# Notebook: a nanobody against a Campylobacterales acyltransferase

Target, an acyltransferase from Campylobacterales: GYIIVKKRTYINNNFALTALRHKITIGENCFIGVNFQALNADFHGIRIKERSNYDAIKSTDIDIGDDCFIGNNVIILKGVKLGRGCVVAAGSVVTQSFEADSLIAGNPARLVRRIEQ

Starting nanobody: QVQLVESGGGLVQAGGSLRLSCAASRRIFRFMDLAWFRQAPGKEREFVAKIDLVSESLTYGDSVKGRFTISRDNAEYLVYLQMDSLKPEDTAVYYCAADFAGSGGLGPSDFEYWGQGTQVTVSS

In silico complex, binder last:
Amino acid sequence: GYIIVKKRTYINNNFALTALRHKITIGENCFIGVNFQALNADFHGIRIKERSNYDAIKSTDIDIGDDCFIGNNVIILKGVKLGRGCVVAAGSVVTQSFEADSLIAGNPARLVRRIEQ
Amino acid sequence: QVQLVESGGGLVQAGGSLRLSCAASRRIFRFMDLAWFRQAPGKEREFVAKIDLVSESLTYGDSVKGRFTISRDNAEYLVYLQMDSLKPEDTAVYYCAADFAGSGGLGPSDFEYWGQGTQVTVSS
């Protein structure tokens, strides 16, 4: 897999971006706090017979849109697409996609409200 | 780069009122929890008030509850601390502070950004 981080995006210390077969894309002008993790795969199978089989690992793109603000200690999981201008509260675990201009929070993260830009 | 700037401090008589302002960068104002702290000489920084971004709830320290009000002006990116019924014990340097939304902390060590402070002196 491969990782694309577009221009003017800032990612603070101790981040981990792990891409298997598919990609992780982070848009322009994002601001991302410390200890950020983005994992586009589960990195082992769920079934016992699949746990040592690298090809059984499920992987799906992660896409973070332009102008997103992501707090400290956030985890983004496989298949997540965040629209432009989203805000992710600190400590959130994002397992589903959200439209542009969404404030999201929690584990699992849910829509808190839409943001006026 | 300047993230938070306090103003509005000064000398006021006991029983009086004063309003402090904190100018925040757009990014901090819109996307972070915003708070006021204070520090009297020889004491630790004390929590005064906070606006939580996620819940929009307001939290006050016990010593100021009912007398102080935190608020904001979204058009100007300003955070206010309205201080009424002032006492000499309110004499302190007041600081504006910000932390990433949803962190939940109320201690000084929980806040990422700090202003330079503005002096409030309440005379008897």

Every structure and every binding outcome here was computed, and no experiment stands behind any of them.

## The aromatic patch under CDR1 and CDR3

When we introduced Phe31 to Val together with Phe100 to Gly, what we saw was looser predicted binding. Counting sequentially along the chain, binder Phe31 sits in CDR1 and had lain against the target's Phe69 and Val87. Phe100, in CDR3, had covered the target's Phe31, Phe69, Gly71 and Asn72. The variant had no reliable modelled placement, so its new contacts could not be read. Both substitutions removed aromatic bulk from a greasy patch, which may explain the loss, though the pair cannot be split. The parent sequence stayed unchanged.

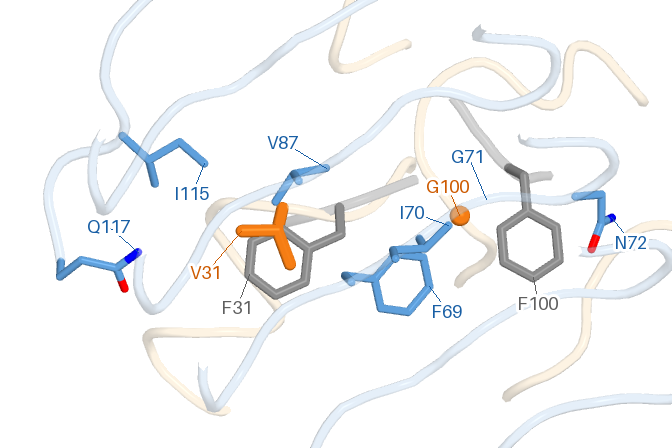
Phe31 to Val and Phe100 to Gly, with the old side chains in gray, the new ones in orange and target residues including Phe69, Asn72 and Val87 in blue. Here and below, any dashes link polar atoms that lie close in one sampled model; the discussion ignores those that don't recur across predictions.

## CDR2 beside Leu103 and Arg113

The way I see it, Leu53 to Tyr with Ser103 to Lys was a predicted gain for binding. In CDR2, residue 53 kept its backbone hydrogen bond to the target's Arg113, and the new Tyr also packed against Leu103. Lys103, in CDR3, only grazed Ala90, as Ser103 had. Nearby, Ile28 gained contact with the target's Phe31 and Phe69, while Arg27 lost its packing on Phe69. The larger aromatic surface at position 53 probably helped, but this variant did not isolate it. It became the parent sequence.

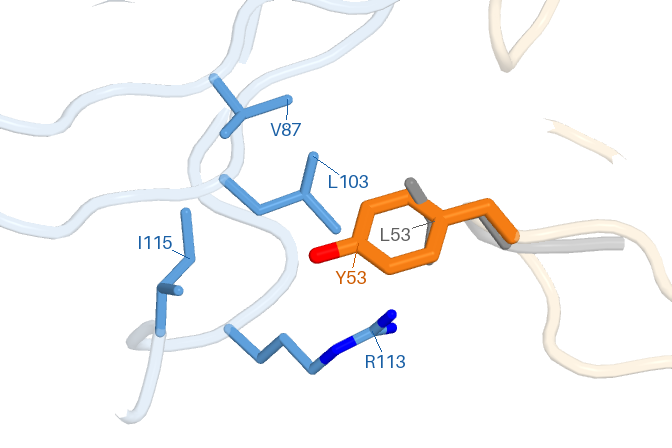
Leu53 to Tyr, drawn with target residues Leu103 and Arg113.

Carrying Ile28 to Lys and Tyr53 to His, the binder was predicted to attach to the target much less firmly. Ile28, in CDR1, had packed on the target's Phe31 and Phe69; Tyr53 had packed on Leu103 while its backbone held Arg113. No dependable pose emerged for the replacements. Lysine would bring a charge to an aromatic surface, a plausible cost, but the two changes came together. The parent sequence was kept.

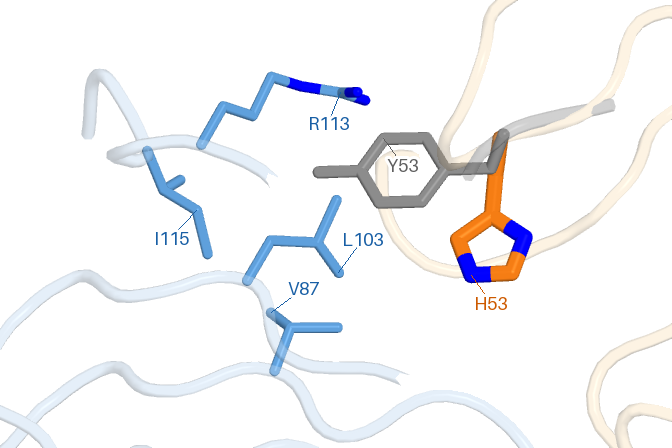
Tyr53 to His, laid onto the parent's pose, with target residues Leu103 and Arg113.

With Tyr53 to Trp introduced alone, what we saw was far looser predicted binding. Tyr53's contacts with Leu103 and Arg113 could not be traced in the variant, whose placement was unreliable. Trp is also aromatic, so aromaticity alone did not suffice; its greater bulk may have been hard to accommodate. Tyr53 remained in the parent sequence.

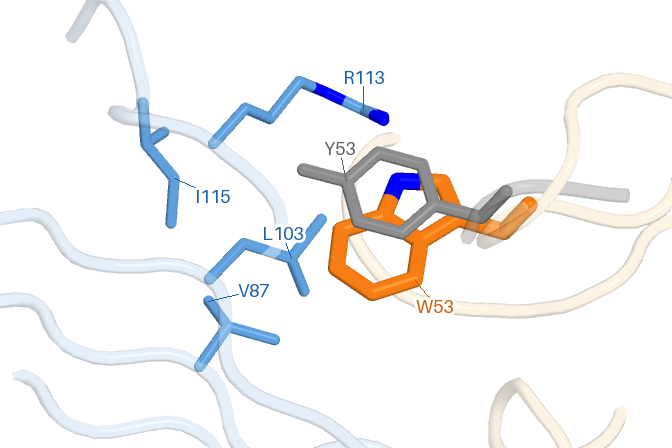
Tyr53 to Trp, drawn with target residues Leu103 and Arg113.

## The CDR3 tip, with CDR2 alongside

To my eye, Phe100 to Thr with Ala101 to Pro was a predicted gain for binding. Thr100 gave up the contact with the target's Phe31 but still packed on Phe69, Gly71 and Asn72. Its side chain also hydrogen-bonded to Asn72, at both the backbone and the side chain. Pro101 added packing on Phe69 and kept the backbone-to-backbone hydrogen bond with Ala90. A small polar side chain seems to suit Asn72, although Pro101 may have contributed. Both substitutions entered the parent sequence.

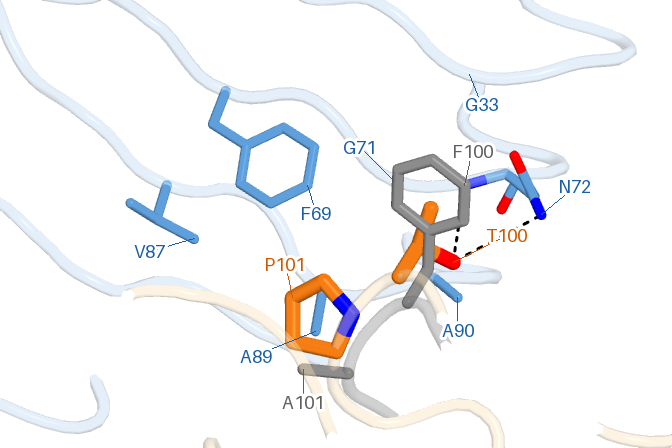
Phe100 to Thr and Ala101 to Pro, with target residues Phe69, Gly71, Asn72 and Ala90.

Carrying Tyr53 to Arg, the binder was expected to hold the target far less firmly. The aromatic ring that had packed on Leu103 was replaced by a flexible, positively charged chain, and no trustworthy pose was found. A charge beside greasy Leu103, with the target's own Arg113 close by, is a likely drawback. The parent sequence did not change.

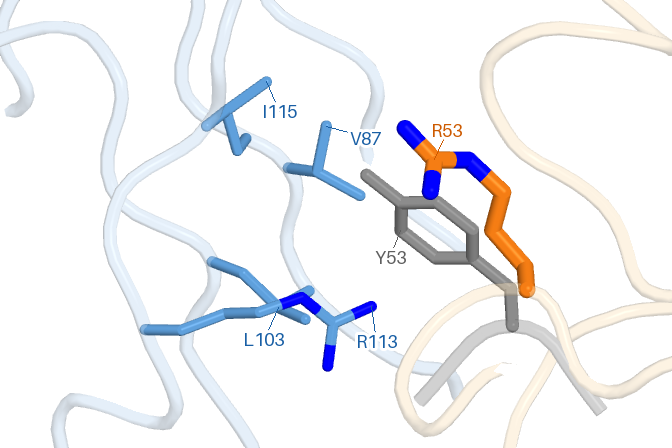
Tyr53 to Arg, laid onto the parent's pose, with target residues Leu103 and Arg113.

Once Gly102 to Trp was introduced, what we saw was much looser predicted binding. Gly102, in CDR3, had made only slight contact with the target's Ala89 and Ala90. The variant's position could not be modelled reliably. Swapping the smallest residue for the largest may have crowded this close approach. Gly102 was retained.

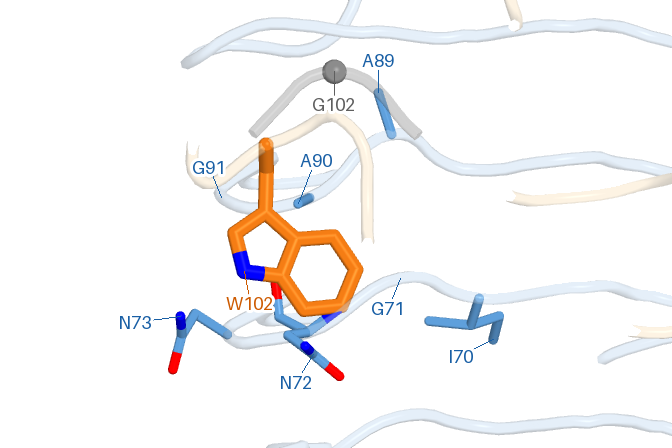
Gly102 to Trp, laid onto the parent's pose, with target residues Ala89 and Ala90.

As I read it, Tyr53 to Ile was a large predicted loss for binding. Isoleucine is greasy enough for Leu103, yet the variant had no settled pose in which to look for that contact or the backbone bond to Arg113. Greasiness alone therefore seems insufficient here; the missing aromatic ring may matter. Tyr53 stayed.

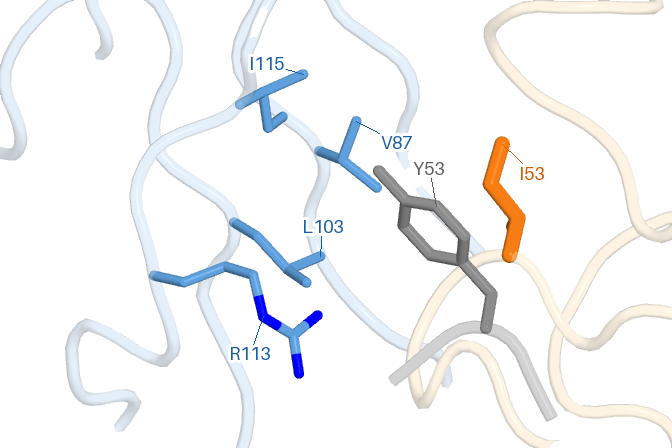
Tyr53 to Ile, drawn with target residues Leu103 and Arg113.

## The loop edges and the central contacts

Carrying Arg27 to Pro and Asp99 to Ala, the binder was predicted to attach less firmly. Arg27, in CDR1, had lightly touched the target's Asn29 and Asp67; Asp99, in CDR3, had brushed Asn72. Neither replacement kept a steady contact. Glu112 gained a hydrogen bond to Asn72, but Ile28 lost its packing on Phe69. Removing two charged side chains from polar surroundings may have cost something, with the shares unknown. The parent sequence was unaltered.

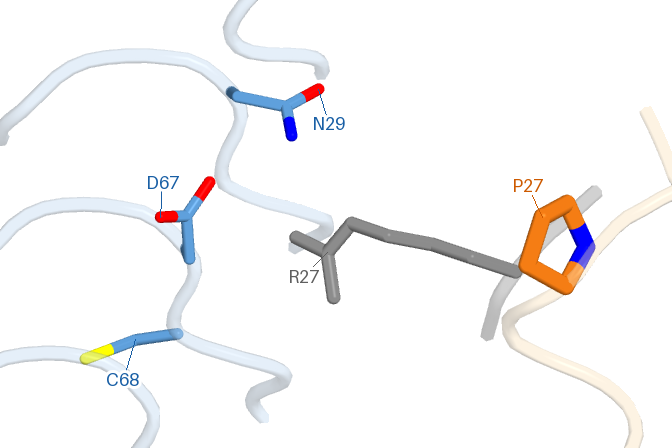
Arg27 to Pro, drawn with target residues Asn29 and Asp67.

On introducing Tyr53 to Leu with Thr100 to Arg, what we saw was far looser predicted binding. Before the change, Tyr53 packed on Leu103, and Thr100 packed on Phe69, Gly71 and Asn72 while hydrogen-bonding to Asn72. The variant gave no reliable pose. Arginine's length and charge may fit poorly where compact Thr100 had sat, but the leucine change confounds that reading. Neither substitution was carried forward.

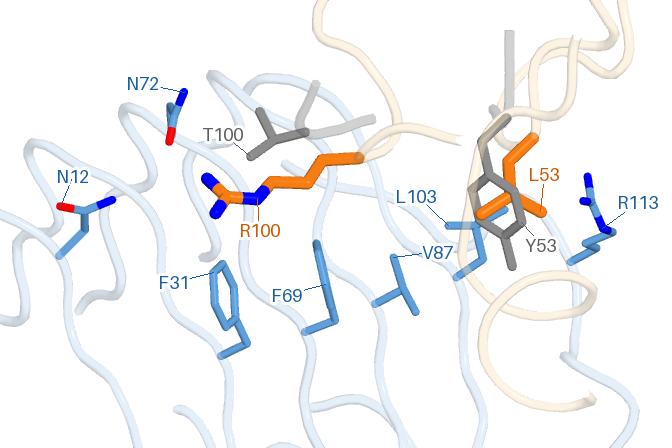
Tyr53 to Leu and Thr100 to Arg, with target residues Phe69, Asn72, Leu103 and Arg113.

In my view, Phe31 to Ile with Tyr53 to Asp was a large predicted loss for binding. The parent's Phe31 packed on the target's Phe69 and Val87, and Tyr53 on Leu103. Again, the variant's contacts could not be assigned. Two aromatic rings disappeared at once, a reasonable explanation that leaves their separate costs open. The parent sequence stood.

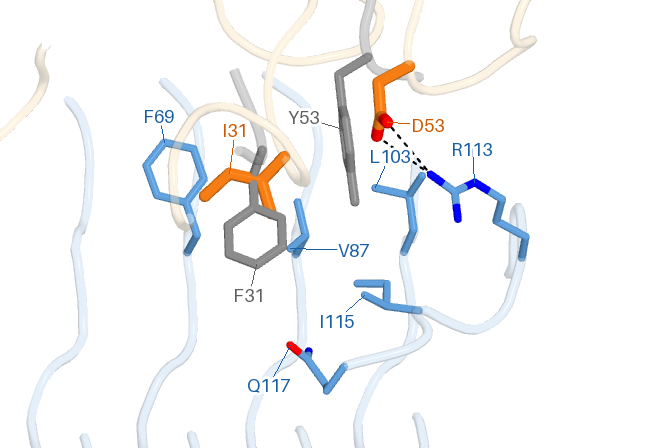
Phe31 to Ile and Tyr53 to Asp, with target residues Phe69, Val87, Leu103 and Arg113.

Carrying Tyr53 to Arg and Val54 to Ser, the binder was modelled as gripping the target far less firmly. Val54, next along CDR2, had packed on Val112 and used its backbone to hydrogen-bond to Arg113. The variant lacked a dependable pose. Arg53 alone had already brought a large predicted loss, so this result says little about Ser54. Both parent residues were kept.

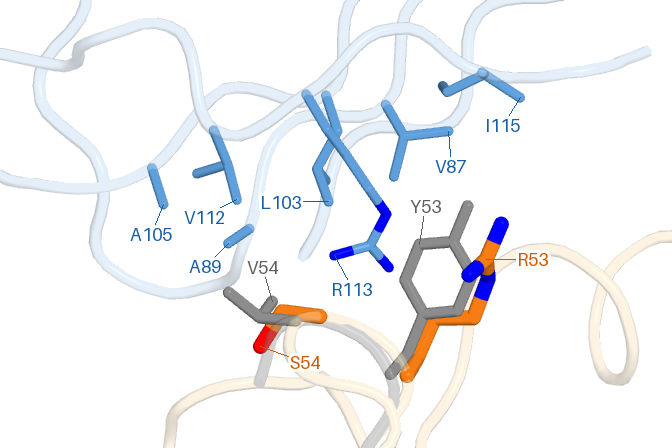
Tyr53 to Arg and Val54 to Ser, laid onto the parent's pose, with target residues Leu103, Val112 and Arg113.

With Gly102 to Glu introduced, what we saw was much looser predicted binding. This was the same CDR3 glycine that lightly touched Ala89 and Ala90, and the variant again had no reliable placement. Like Trp, Glu is far larger than glycine, so limited room is a consistent inference. Gly102 remained.

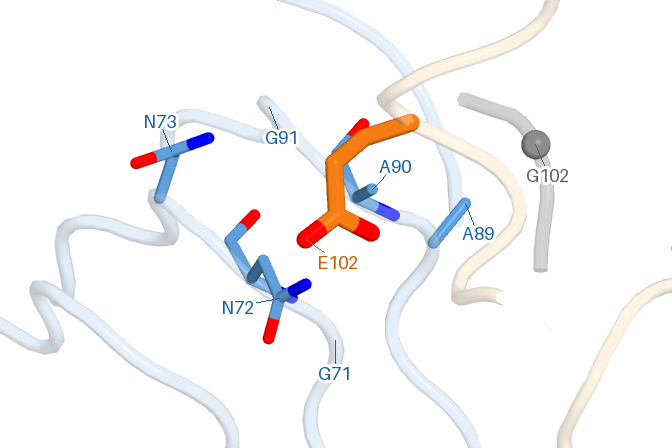
Gly102 to Glu, laid onto the parent's pose, with target residues Ala89 and Ala90.

## Residue 103 and its surroundings

The way I see it, Lys103 to Ser was a predicted gain for binding. This restored the starting residue, and Ser103 grazed Ala90 just as Lys103 had. Elsewhere, Arg30 gained packing on Gln117 and Phe31 on Ile115, while Val54 lost its packing on Val112. The contacts at position 103 do not explain the improvement. The variant became the parent sequence.

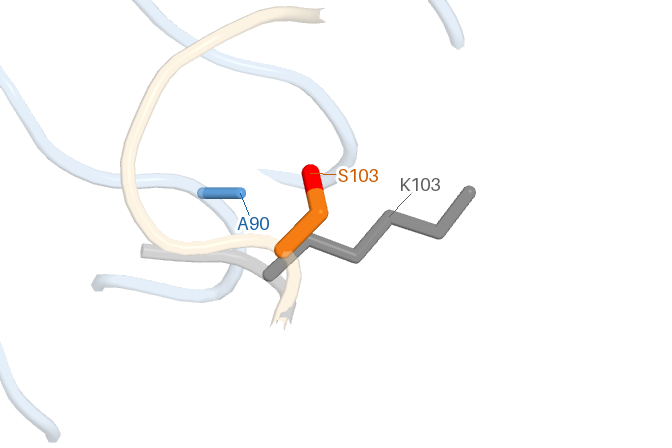
Lys103 to Ser, drawn with target residue Ala90.

Carrying Thr100 to Phe, the binder was predicted to attach far less firmly. Phe100 packed on the target's Phe31, Gly33, Phe69, Gly71 and Asn72, a broader spread than Thr100 had. However, it lost both hydrogen bonds to Asn72. Val54 regained packing on Val112, while Val2 lost its contact with the target's Phe31. The lost polar pairing probably outweighed the added greasy contact. Thr100 stayed in the parent sequence.

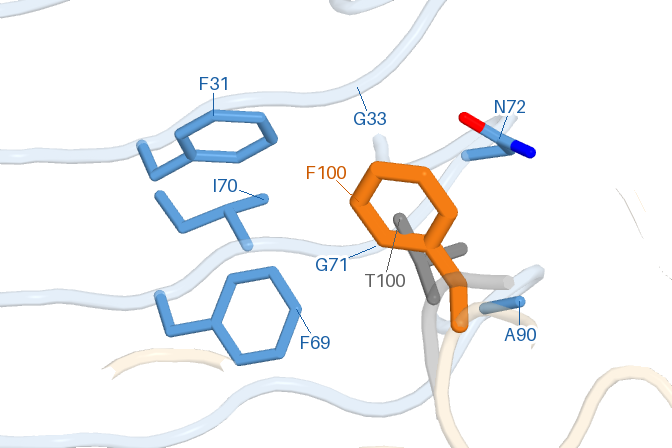
Thr100 to Phe, drawn with target residues Phe31, Gly33, Phe69, Gly71 and Asn72.

## Val54 and the outer contacts

After Val54 to Asp was introduced, what we saw was far looser predicted binding. Val54's backbone had hydrogen-bonded to Arg113; the variant yielded no reliable pose. An acid might look attractive near Arg113, but here its charge may have suited the greasy neighbours Ala105 and Val112 poorly. Val54 was kept.

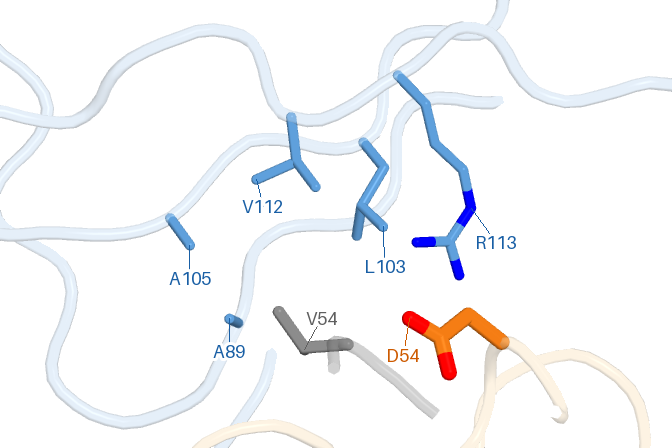
Val54 to Asp, laid onto the parent's pose, with target residues Ala105, Val112 and Arg113.

By my reading, Arg30 to Gln with Pro101 to Asn was a large predicted loss for binding. Arg30, in CDR1, had used its side chain to hydrogen-bond to the backbone of Glu116 and Gln117. Pro101 had packed on Phe69 and paired with Ala90 through its backbone. No replacement contacts could be read reliably. Gln's shorter reach may have mattered, but the two effects remain entangled. The parent sequence was retained.

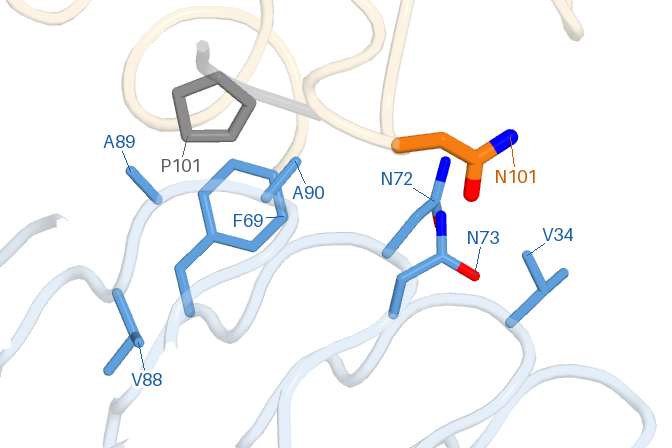
Pro101 to Asn, laid onto the parent's pose, with target residues Phe69, Ala89 and Ala90.

Carrying Arg26 to Tyr, the binder was predicted to attach less firmly. Arg26, in CDR1, had only lightly touched the target's Phe31, and Tyr26 made no steady contact. Arg30 also lost its packing on Gln117. That disturbance may account for the loss, though the contacts do not show why it arose. Arg26 stayed.

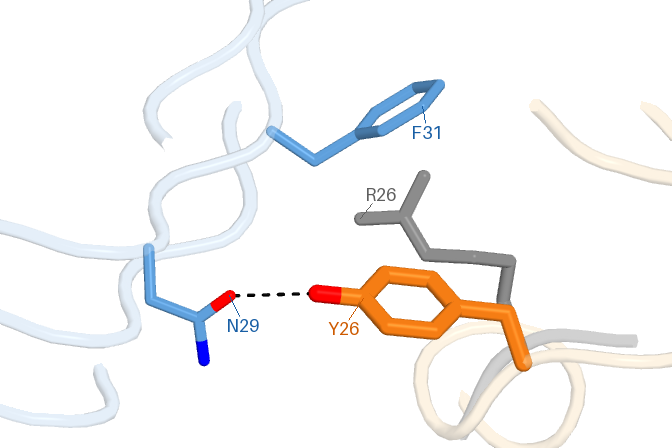
Arg26 to Tyr, drawn with target residues Asn29 and Phe31.

The overall best was therefore the parent sequence set by Lys103 to Ser. It differs from the start by Tyr53, Thr100 and Pro101, and its predicted binding was far better.

Best design: QVQLVESGGGLVQAGGSLRLSCAASRRIFRFMDLAWFRQAPGKEREFVAKIDYVSESLTYGDSVKGRFTISRDNAEYLVYLQMDSLKPEDTAVYYCAADTPGSGGLGPSDFEYWGQGTQVTVSS

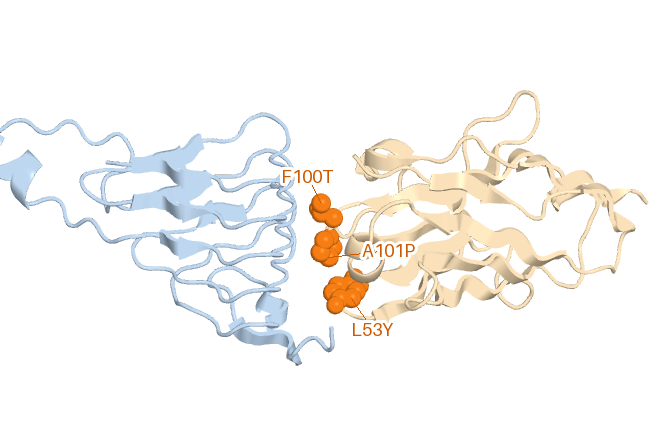
The whole complex, with the target in pale blue, the binder in pale orange and the side chains that differ from the start as orange spheres.

## What this target wants from a binder

The predictions favor an aromatic side chain of the right size at binder position 53, packed on Leu103. Tyr served best; Trp, Ile and Arg each failed badly alone. At position 100, they favor a compact polar residue such as Thr that can hydrogen-bond to Asn72, since returning to Phe was costly. Gly102 should stay small, and Val54 should not become acidic.

Around these, the models favor greasy Ile28 and Phe31 on the aromatic patch, Arg30 reaching the backbone of Glu116 and Gln117, and Pro101 on Phe69. Those preferences are less certain, because each was tested only alongside another substitution. Glu56, never varied, formed a modelled salt bridge with Arg113 and looks worth keeping. Ser103 was favored over Lys, and Arg26 over Tyr, for reasons the direct contacts leave unclear.